# Tuning a minibinder against the ribonuclease VapC

The starting design is a 91-residue helical minibinder that lies against a largely helical surface of the bacterial ribonuclease VapC. None of these binders has been made or tested, so structures and outcomes alike are computed predictions.

Target sequence: MILVDSSVWIDYFRGTATVQTEKLDGLLGREPLAIGDLILAEVLQGFASDRDFRQAQKLLDSLEVIDLGGRDIAIKAAKNFRALRALGITVRKTIDTIIATRCIESGYTLLHCDRDFEPFVAYLGLRSAVQGI

Starting binder sequence: QLRNINFEELLQEIIDSEPDDPESSAFFRRFAFLVFNFLMYSPEGGGNLELNERFREIKARDGIADPAEIEREYKELARDYLADIRRRKRQ

A model of the two together, with the target as the first chain:
């Protein structure tokens, strides 16, 4: 299962060519893809057009929607944040800690382009869909 | 777990779209591309080699050819996929 982060979805719908959007193109219809519930909120809030919002919602709702949070994940995300802080690394966004922790705990690979995920890959066992970054 | 994708509804959304600026046109083409990719690898669409080849040919020109031409071709393809799905359900 591959979870796609908000920035990759946003770039994709805008037609921006990146390594990550090209990877997403290659995964469509070939691999199980998921969107997190909080990621869905971030992507949809970016559409000013009611028509584009509705069409994006219909398509993204056709994917598997994953609950990113919950009590057990919230506690483990806090533990992961504290583990990285002990190494001198402070993650700026709580949502990134939650996304990464859900992926680690549920065995999902994350497709992302945000450097805030790099410490989770390096130290906490997060798998990235784009290797060697 | 079974995915609950309603391809007839999504294909109808493609047919009914009327993009009228460059941002809406880019969104439309990405939306259509996603629907056809899922359909081509699904039970509903995977068996129609002729339509799948038409999708690959349009895809190869998307981003190169005139966006209005690609939009028209995606709508025509969506109509043909929708007709094929409905024909197969009647059997």
């Amino acid at each position: 299962m591959i979870l796609v982060d908000s920035s990759v979805w946003i770039d994709y719908f805008r037609g921006t060519a990146t390594v990550q959007t090209e990877k997403l193109d290659g995964l469509l219809g070939r691999e199980p893809l998921a969107i997190g519930d909080l990621i869905l909120a971030e992507v949809l809030q970016g559409f000013a057009s009611d028509r584009d919002f509705r069409q994006a919602q219909k398509l993204l709702d056709s994917l598997e929607v994953i609950d990113l949070g919950g009590r057990d994940i919230a506690i483990k995300a806090a533990k992961n944040f504290r583990a990285l802080r002990a190494l001198g690394i402070t993650v700026r966004k709580t949502i990134d800690t939650i996304i990464a922790t859900r992926c680690i705990e549920s065995g999902y690979t994350l497709l992302h382009c945000d450097r805030d995920f790099e410490p989770f890959v390096a130290y906490l066992g997060l798998r990235s869909a784009v290797q060697g970054i | 777990q079974l995915r609950n994708i309603n391809f007839e509804e999504l294909l109808q959304e493609i047919i009914d779209s009327e993009p009228d600026d460059p941002e809406s046109s880019a969104f439309f083409r990405r939306f259509a591309f996603l629907v056809f990719n899922f359909l081509m690898y699904s039970p509903e669409g995977g068996g129609n080699l002729e339509l799948n080849e038409r999708f690959r040919e349009i895809k190869a020109r998307d981003g190169i050819a005139d966006p209005a031409e690609i939009e028209r071709e995606y709508k025509e393809l969506a109509r043909d996929y929708l007709a094929d799905i409905r024909r197969r359900k009647r059997q």

The binder's second helix supplies most of the interface. Its F27, F31, L34 and F38 cover a hydrophobic stretch of the target that includes F13, L28, F47, L59 and L63. From the first helix, binder E9 and E13 form salt bridges with target K58. All changes are made in the binder.

## Variant 1: L34->F + N37->L

Binder L34 rests against target Y12, F13, L28 and L59, and binder N37, a turn along, also touches L28. Predicted binding after L34->F + N37->L is about unchanged, and the starting design stays.

The new phenylalanine reaches target W9 in place of Y12 and F13, while the leucine meets target L28 and G29. The changes could each be neutral, or they could cancel.

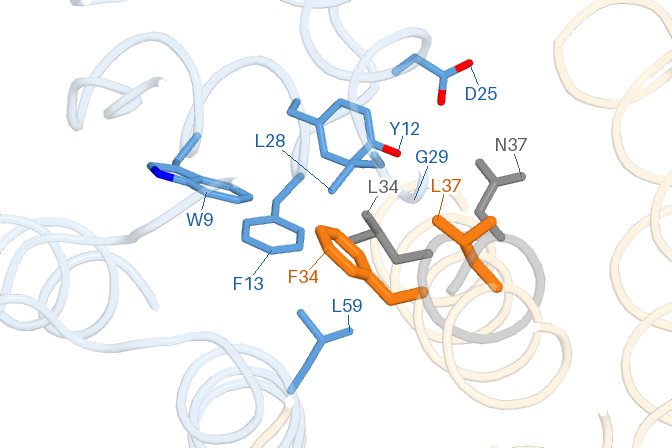
L34->F + N37->L, with old side chains in gray, new ones in orange and target residues, including W9, L28 and L59, in blue. Here and below, any dashes link polar atoms that lie close in one sampled model; the text counts only contacts that most of the models share.

## Variant 2: L10->K + R30->Y

Binder L10 lies against target K58, and binder R30 against target Y12. The L10->K + R30->Y form is predicted to grip the target less tightly and is set aside.

Its placement is uncertain, so contacts cannot explain the loss. Repulsion between neighboring lysines and a poorly fitting tyrosine are both possible.

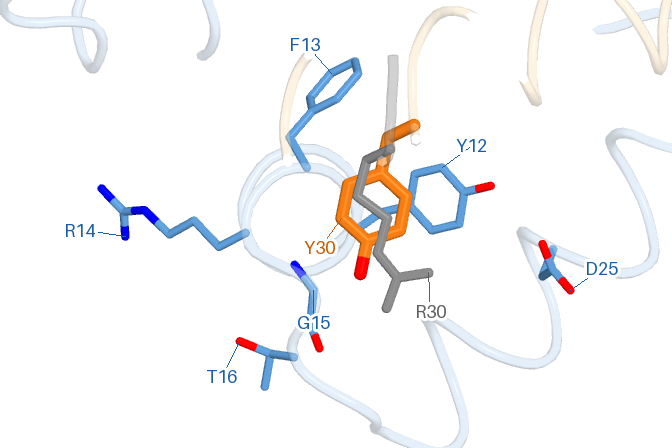
R30->Y beside target Y12, F13 and D25.

## Variant 3: S17->M

Binder S17, in the loop after the first helix, hydrogen-bonds to target Q55. For the S17->M variant, the computed affinity declines, so serine stays.

No reliable bound arrangement emerges. Methionine lacks serine's hydroxyl, and its longer, oily side chain may suit this polar spot poorly.

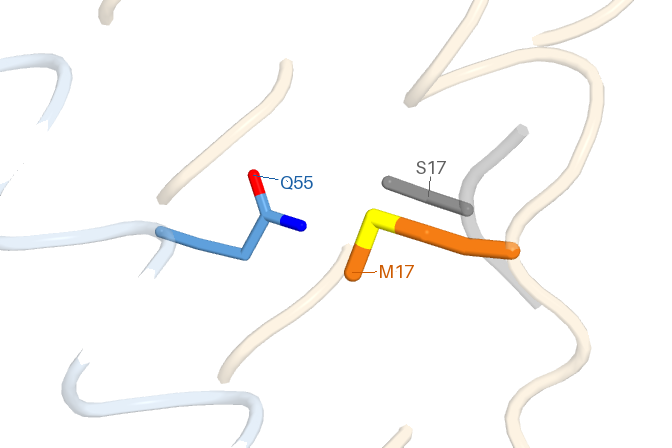
S17->M beside target Q55.

## Variant 4: L34->F

Binder L34, which touches target Y12, F13, L28 and L59, now changes alone. L34->F greatly improves predicted binding, making this the best design so far.

The ring keeps target L28 and L59 and exchanges Y12 and F13 for W9 and L63. Binder R30 also gains a hydrogen bond to the backbone of target Y12. The larger side chain probably fills the hydrophobic patch better, and N37->L appears to have canceled that benefit in variant 1.

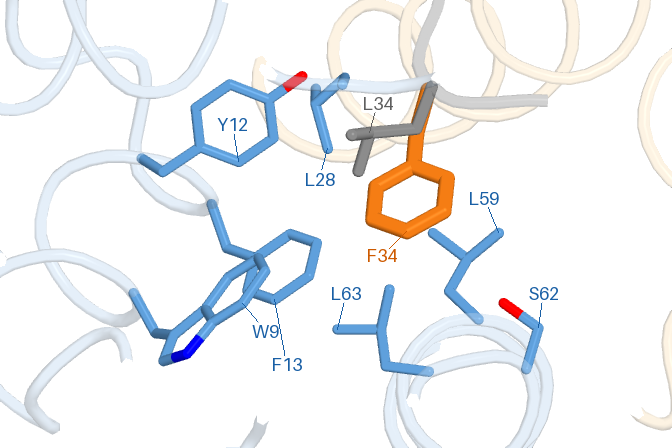
L34->F among target W9, L28, L59 and L63.

## Variant 5: S24->N + N37->W

Binder S24 grazes target D52, and binder N37 leans on target L28. The predicted effect of S24->N + N37->W is strongly unfavorable for binding, and the pair is dropped.

The binder has no dependable position on the target. Tryptophan may be too bulky beside target L28, but neither change is isolated.

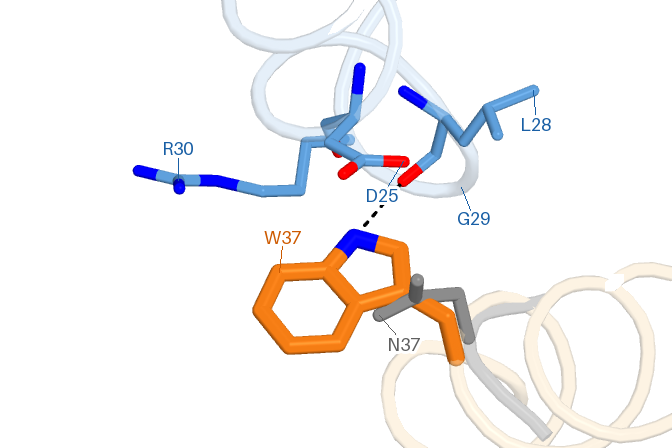
N37->W near target D25, L28, G29 and R30.

## Variant 6: I15->L + Y41->A

Binder I15 has no consistent contact with the target, while binder Y41 covers the target loop at G29 and R30. Together, I15->L + Y41->A scarcely alter the modelled affinity, and neither is kept.

Alanine still touches target G29 but no longer reaches target R30. The tyrosine ring seems to contribute little at this edge.

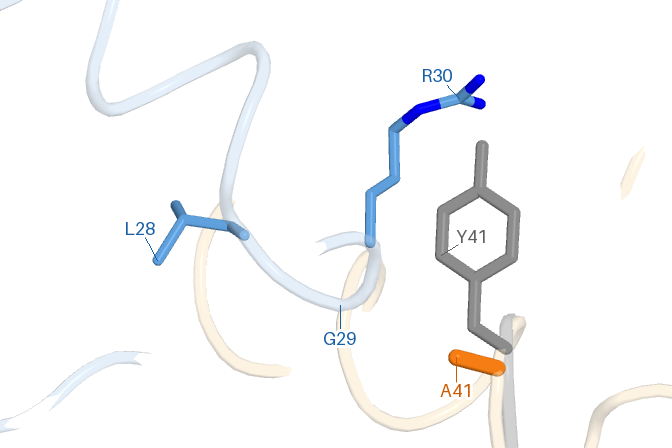
Y41->A beside target L28, G29 and R30.

## Variant 7: F27->S + F38->V

Binder F27 sits in a pocket lined by target F13, F47, D52, Q55 and A56, and binder F38 covers target L28, G29 and L63. Predicted binding after F27->S + F38->V is sharply reduced, so variant 4 remains the best design so far.

The complex cannot be modelled with confidence. Removing both rings probably sacrifices too much hydrophobic contact, though their shares cannot be separated here.

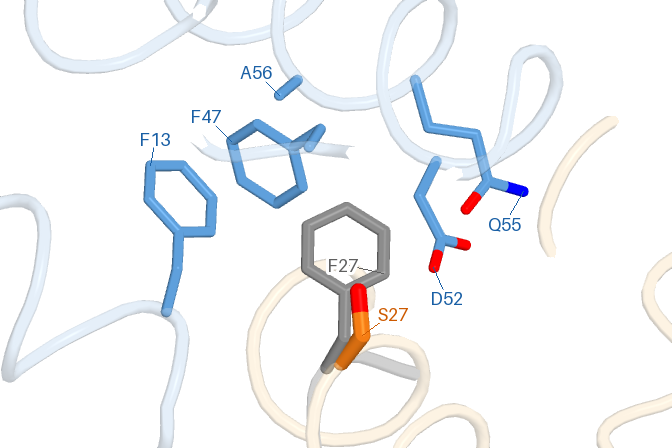
F27->S among target F13, F47, D52, Q55 and A56.

## Variant 8: R30->Q

Binder R30 lies along target Y12, F13 and G15, hydrogen-bonds to the Y12 backbone and forms a salt bridge with target D25. The R30->Q form is expected to grip the target about as tightly, and arginine stays.

Glutamine loses the salt bridge but preserves the packing and backbone bonding. A flexible polar side chain therefore seems sufficient, even without a charge.

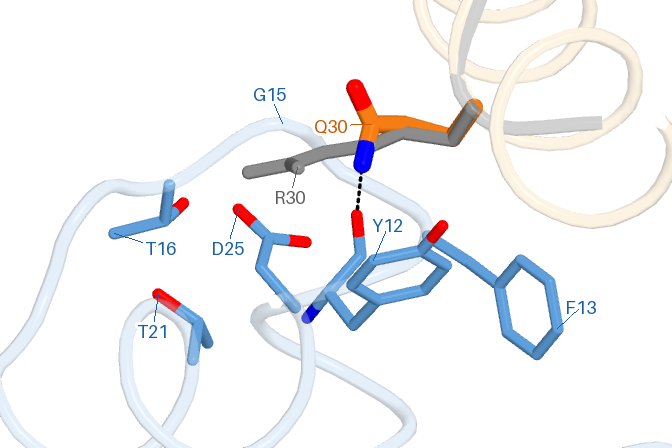
R30->Q near target Y12, F13, G15 and D25.

## Variant 9: E9->M

Binder E9 lies against target K58 and pairs with its charge. For the E9->M variant, the predicted affinity holds roughly steady, and the change is not kept.

Methionine still touches the lysine, suggesting that nonpolar contact can stand in for this salt bridge.

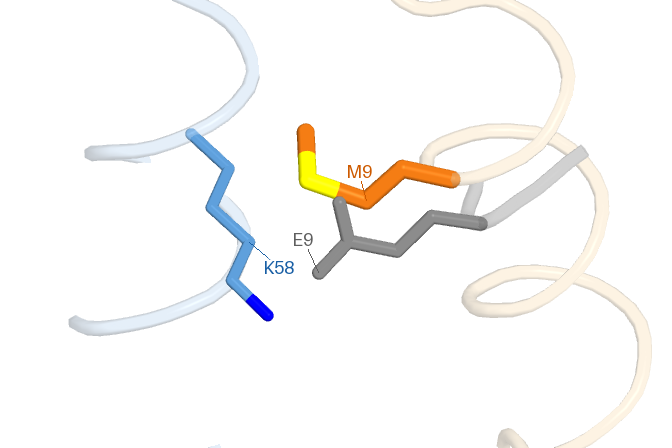
E9->M beside target K58.

## Variant 10: F27->E + F31->W

Binder F27 occupies the pocket at target F13 and F47, and binder F31 touches target Q55 and L59. F27->E + F31->W severely impairs computed binding and is discarded.

No trustworthy placement results. Glutamate would bring a negative charge into a largely hydrophobic pocket beside target D52, and tryptophan might add crowding.

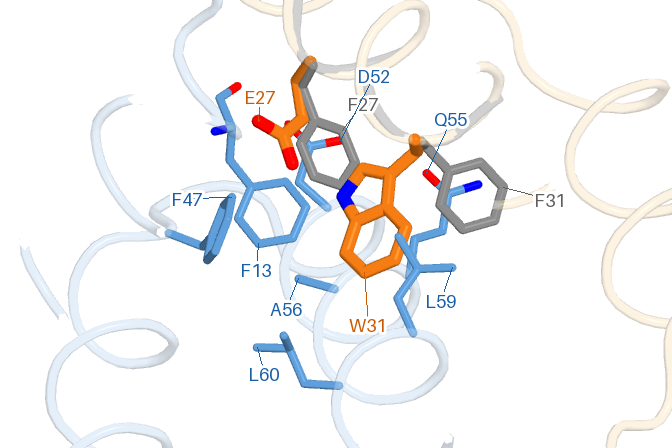
F27->E + F31->W laid onto the earlier design's pose, near target F13, F47, D52 and L59.

## Variant 11: F27->H

Binder F27, nestled against target F13 and F47, is replaced on its own. The predicted effect of F27->H is strongly unfavorable, so phenylalanine stays.

The bound arrangement is again uncertain. Histidine is aromatic but smaller and more polar, so the pocket appears to need hydrophobic bulk as well as a flat ring.

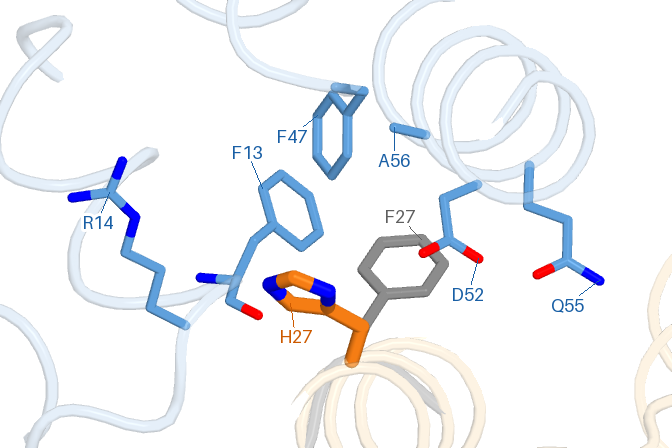
F27->H laid onto the earlier design's pose, among target F13, F47, D52 and Q55.

## Variant 12: R30->Y

Binder R30 runs along target Y12, F13 and G15, bonding to the Y12 backbone and to target D25. The R30->Y change greatly decreases the modelled affinity and is dropped.

The binder finds no well-defined position. Because glutamine is tolerated, the rigid ring is a likelier cause than the lost charge, and it may also have contributed in variant 2.

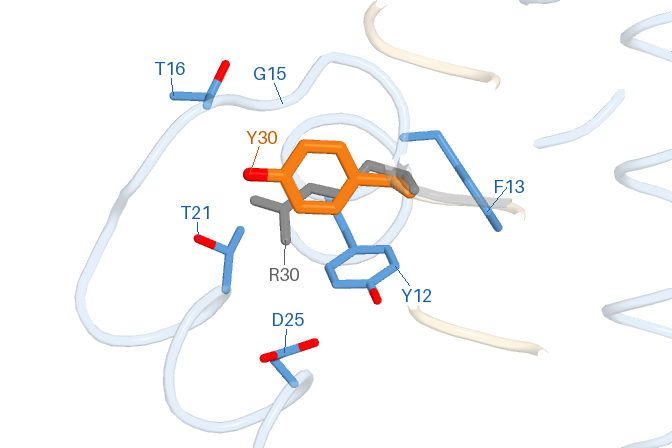
R30->Y near target Y12, F13, G15 and D25.

## Variant 13: E13->D + F33->H

Binder E13 forms a salt bridge with target K58, and binder F33 rests against target D25 and L28. Predicted binding after E13->D + F33->H is greatly improved, and both changes join F34 in the best design so far.

The shorter aspartate keeps the salt bridge, and histidine hydrogen-bonds to target D25. Binder R30 gains a salt bridge with target E22 and a hydrogen bond to the target T16 backbone, while binder S17 releases target Q55. A polar ring plausibly suits the acidic D25 better, but neither change can be credited alone.

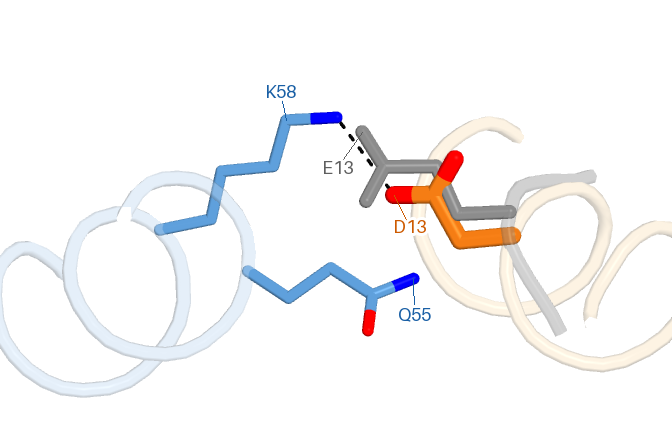
E13->D beside target Q55 and K58.

## Variant 14: F27->S + N37->G

Binder F27 fills its pocket at target F13 and F47. Binder N37 touches target L28 and now hydrogen-bonds to the side chain and backbone of target D25. The F27->S + N37->G form is predicted to grip far less tightly and is set aside.

Its contacts cannot be assigned reliably. Serine would leave the pocket mostly empty, while glycine would remove the asparagine's bonds and might loosen the helix.

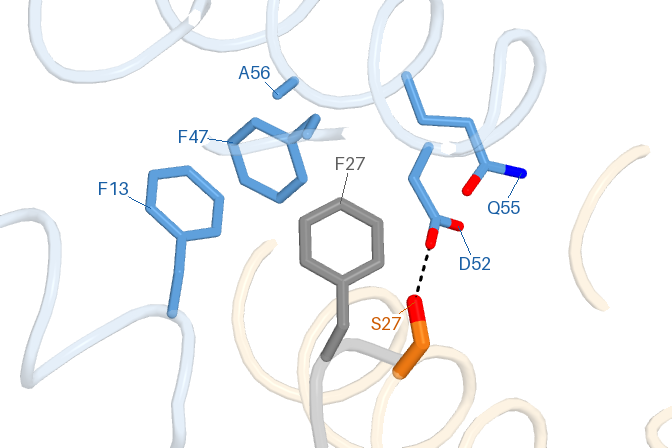
F27->S near target F13, F47 and A56.

## Variant 15: F27->Y + H33->P

Binder F27 contacts target F13, F47, D52, Q55 and A56, and binder H33 bonds to target D25. For the F27->Y + H33->P variant, the computed affinity declines steeply, and neither change is kept.

Tyrosine sits differently, against target R14, G46 and F47, and proline only brushes target Y12. Binder R30 loses its links to target T16 and E22. The added hydroxyl may not fit the pocket, proline may distort the helix, or both.

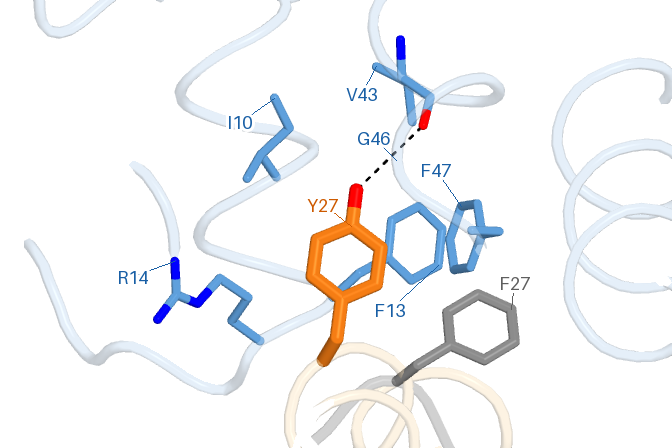
F27->Y with the old binder laid onto the new pose, near target F13, R14, G46 and F47.

## Variant 16: F31->S + F38->L

Binder F31 lies against target Q55 and L59, and binder F38 against target L28, G29 and L63. F31->S + F38->L improves predicted binding, and this becomes the best design so far.

Serine makes only glancing contact, and leucine retains target L28. Binder F34 gains target F13, and binder D13 gains target Q55. Smaller neighbors may let F34 settle more closely, though the role of each change is unresolved.

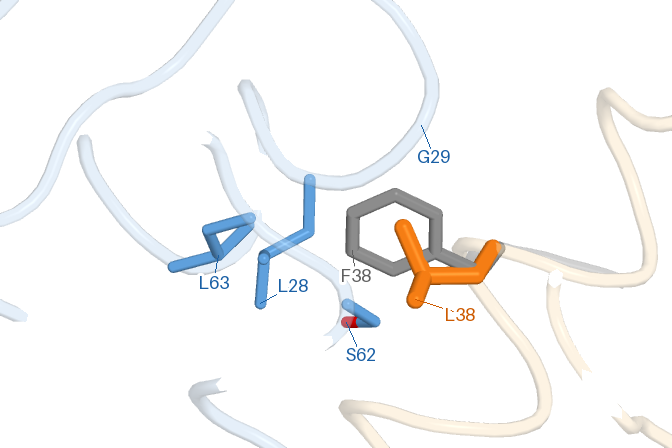
F38->L near target L28, G29, S62 and L63.

## Variant 17: L38->T

Binder L38 touches target L28. The L38->T change leaves the expected affinity about the same, and leucine stays.

Threonine only skims target L28 and G29, suggesting that close packing matters little here.

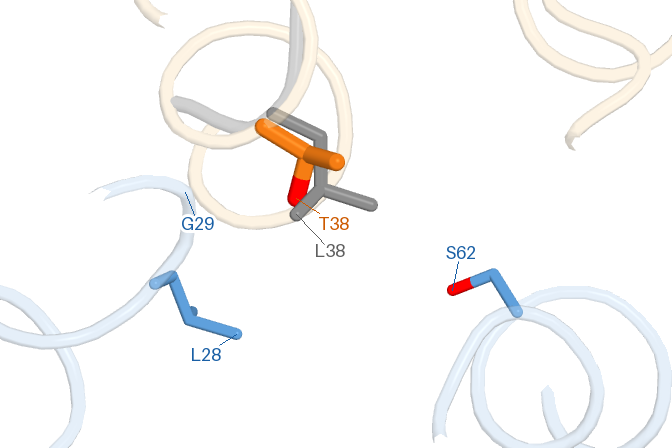
L38->T near target L28, G29 and S62.

## What this target wants from a binder

The best design overall is variant 16, which carries E13->D + F31->S + F33->H + L34->F + F38->L. It is predicted to bind far better than the start, with a confidently modelled interface.

Final binder sequence: QLRNINFEELLQDIIDSEPDDPESSAFFRRSAHFVFNLLMYSPEGGGNLELNERFREIKARDGIADPAEIEREYKELARDYLADIRRRKRQ

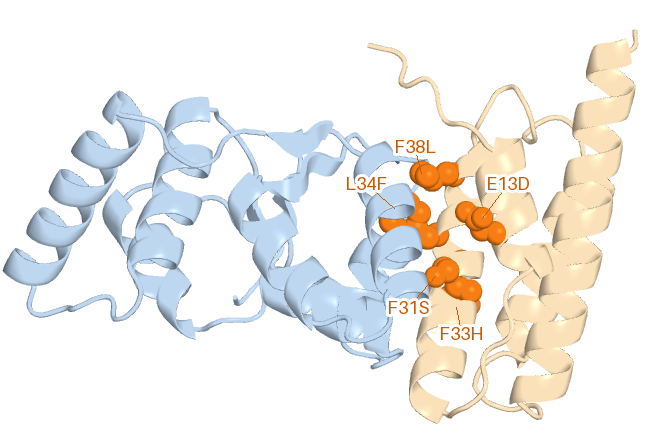
The final complex, with the target in pale blue, the binder in pale orange and side chains that differ from the start as orange spheres.

The predictions favor a helix anchored by phenylalanines at binder positions 27 and 34. The first fills the pocket at target F13 and F47, and the second covers target W9, F13, L28, L59 and L63.

Around these anchors they favor polar binder residues: arginine or glutamine at 30 to bond with the target backbone, asparagine at 37 facing target D25, and an acid at 13 facing target K58. Aspartate at 13 with histidine at 33 is favored as a pair, although the histidine's hydrogen bond does not persist in the final model. Smaller residues at 31 and 38 are likewise favored together, and positions 9 and 41 appear tolerant.

The predictions argue most clearly against replacing binder F27 or putting tyrosine at 30. They also disfavor methionine at 17 and, on the evidence of paired changes only, proline at 33 and leucine, tryptophan or glycine at 37.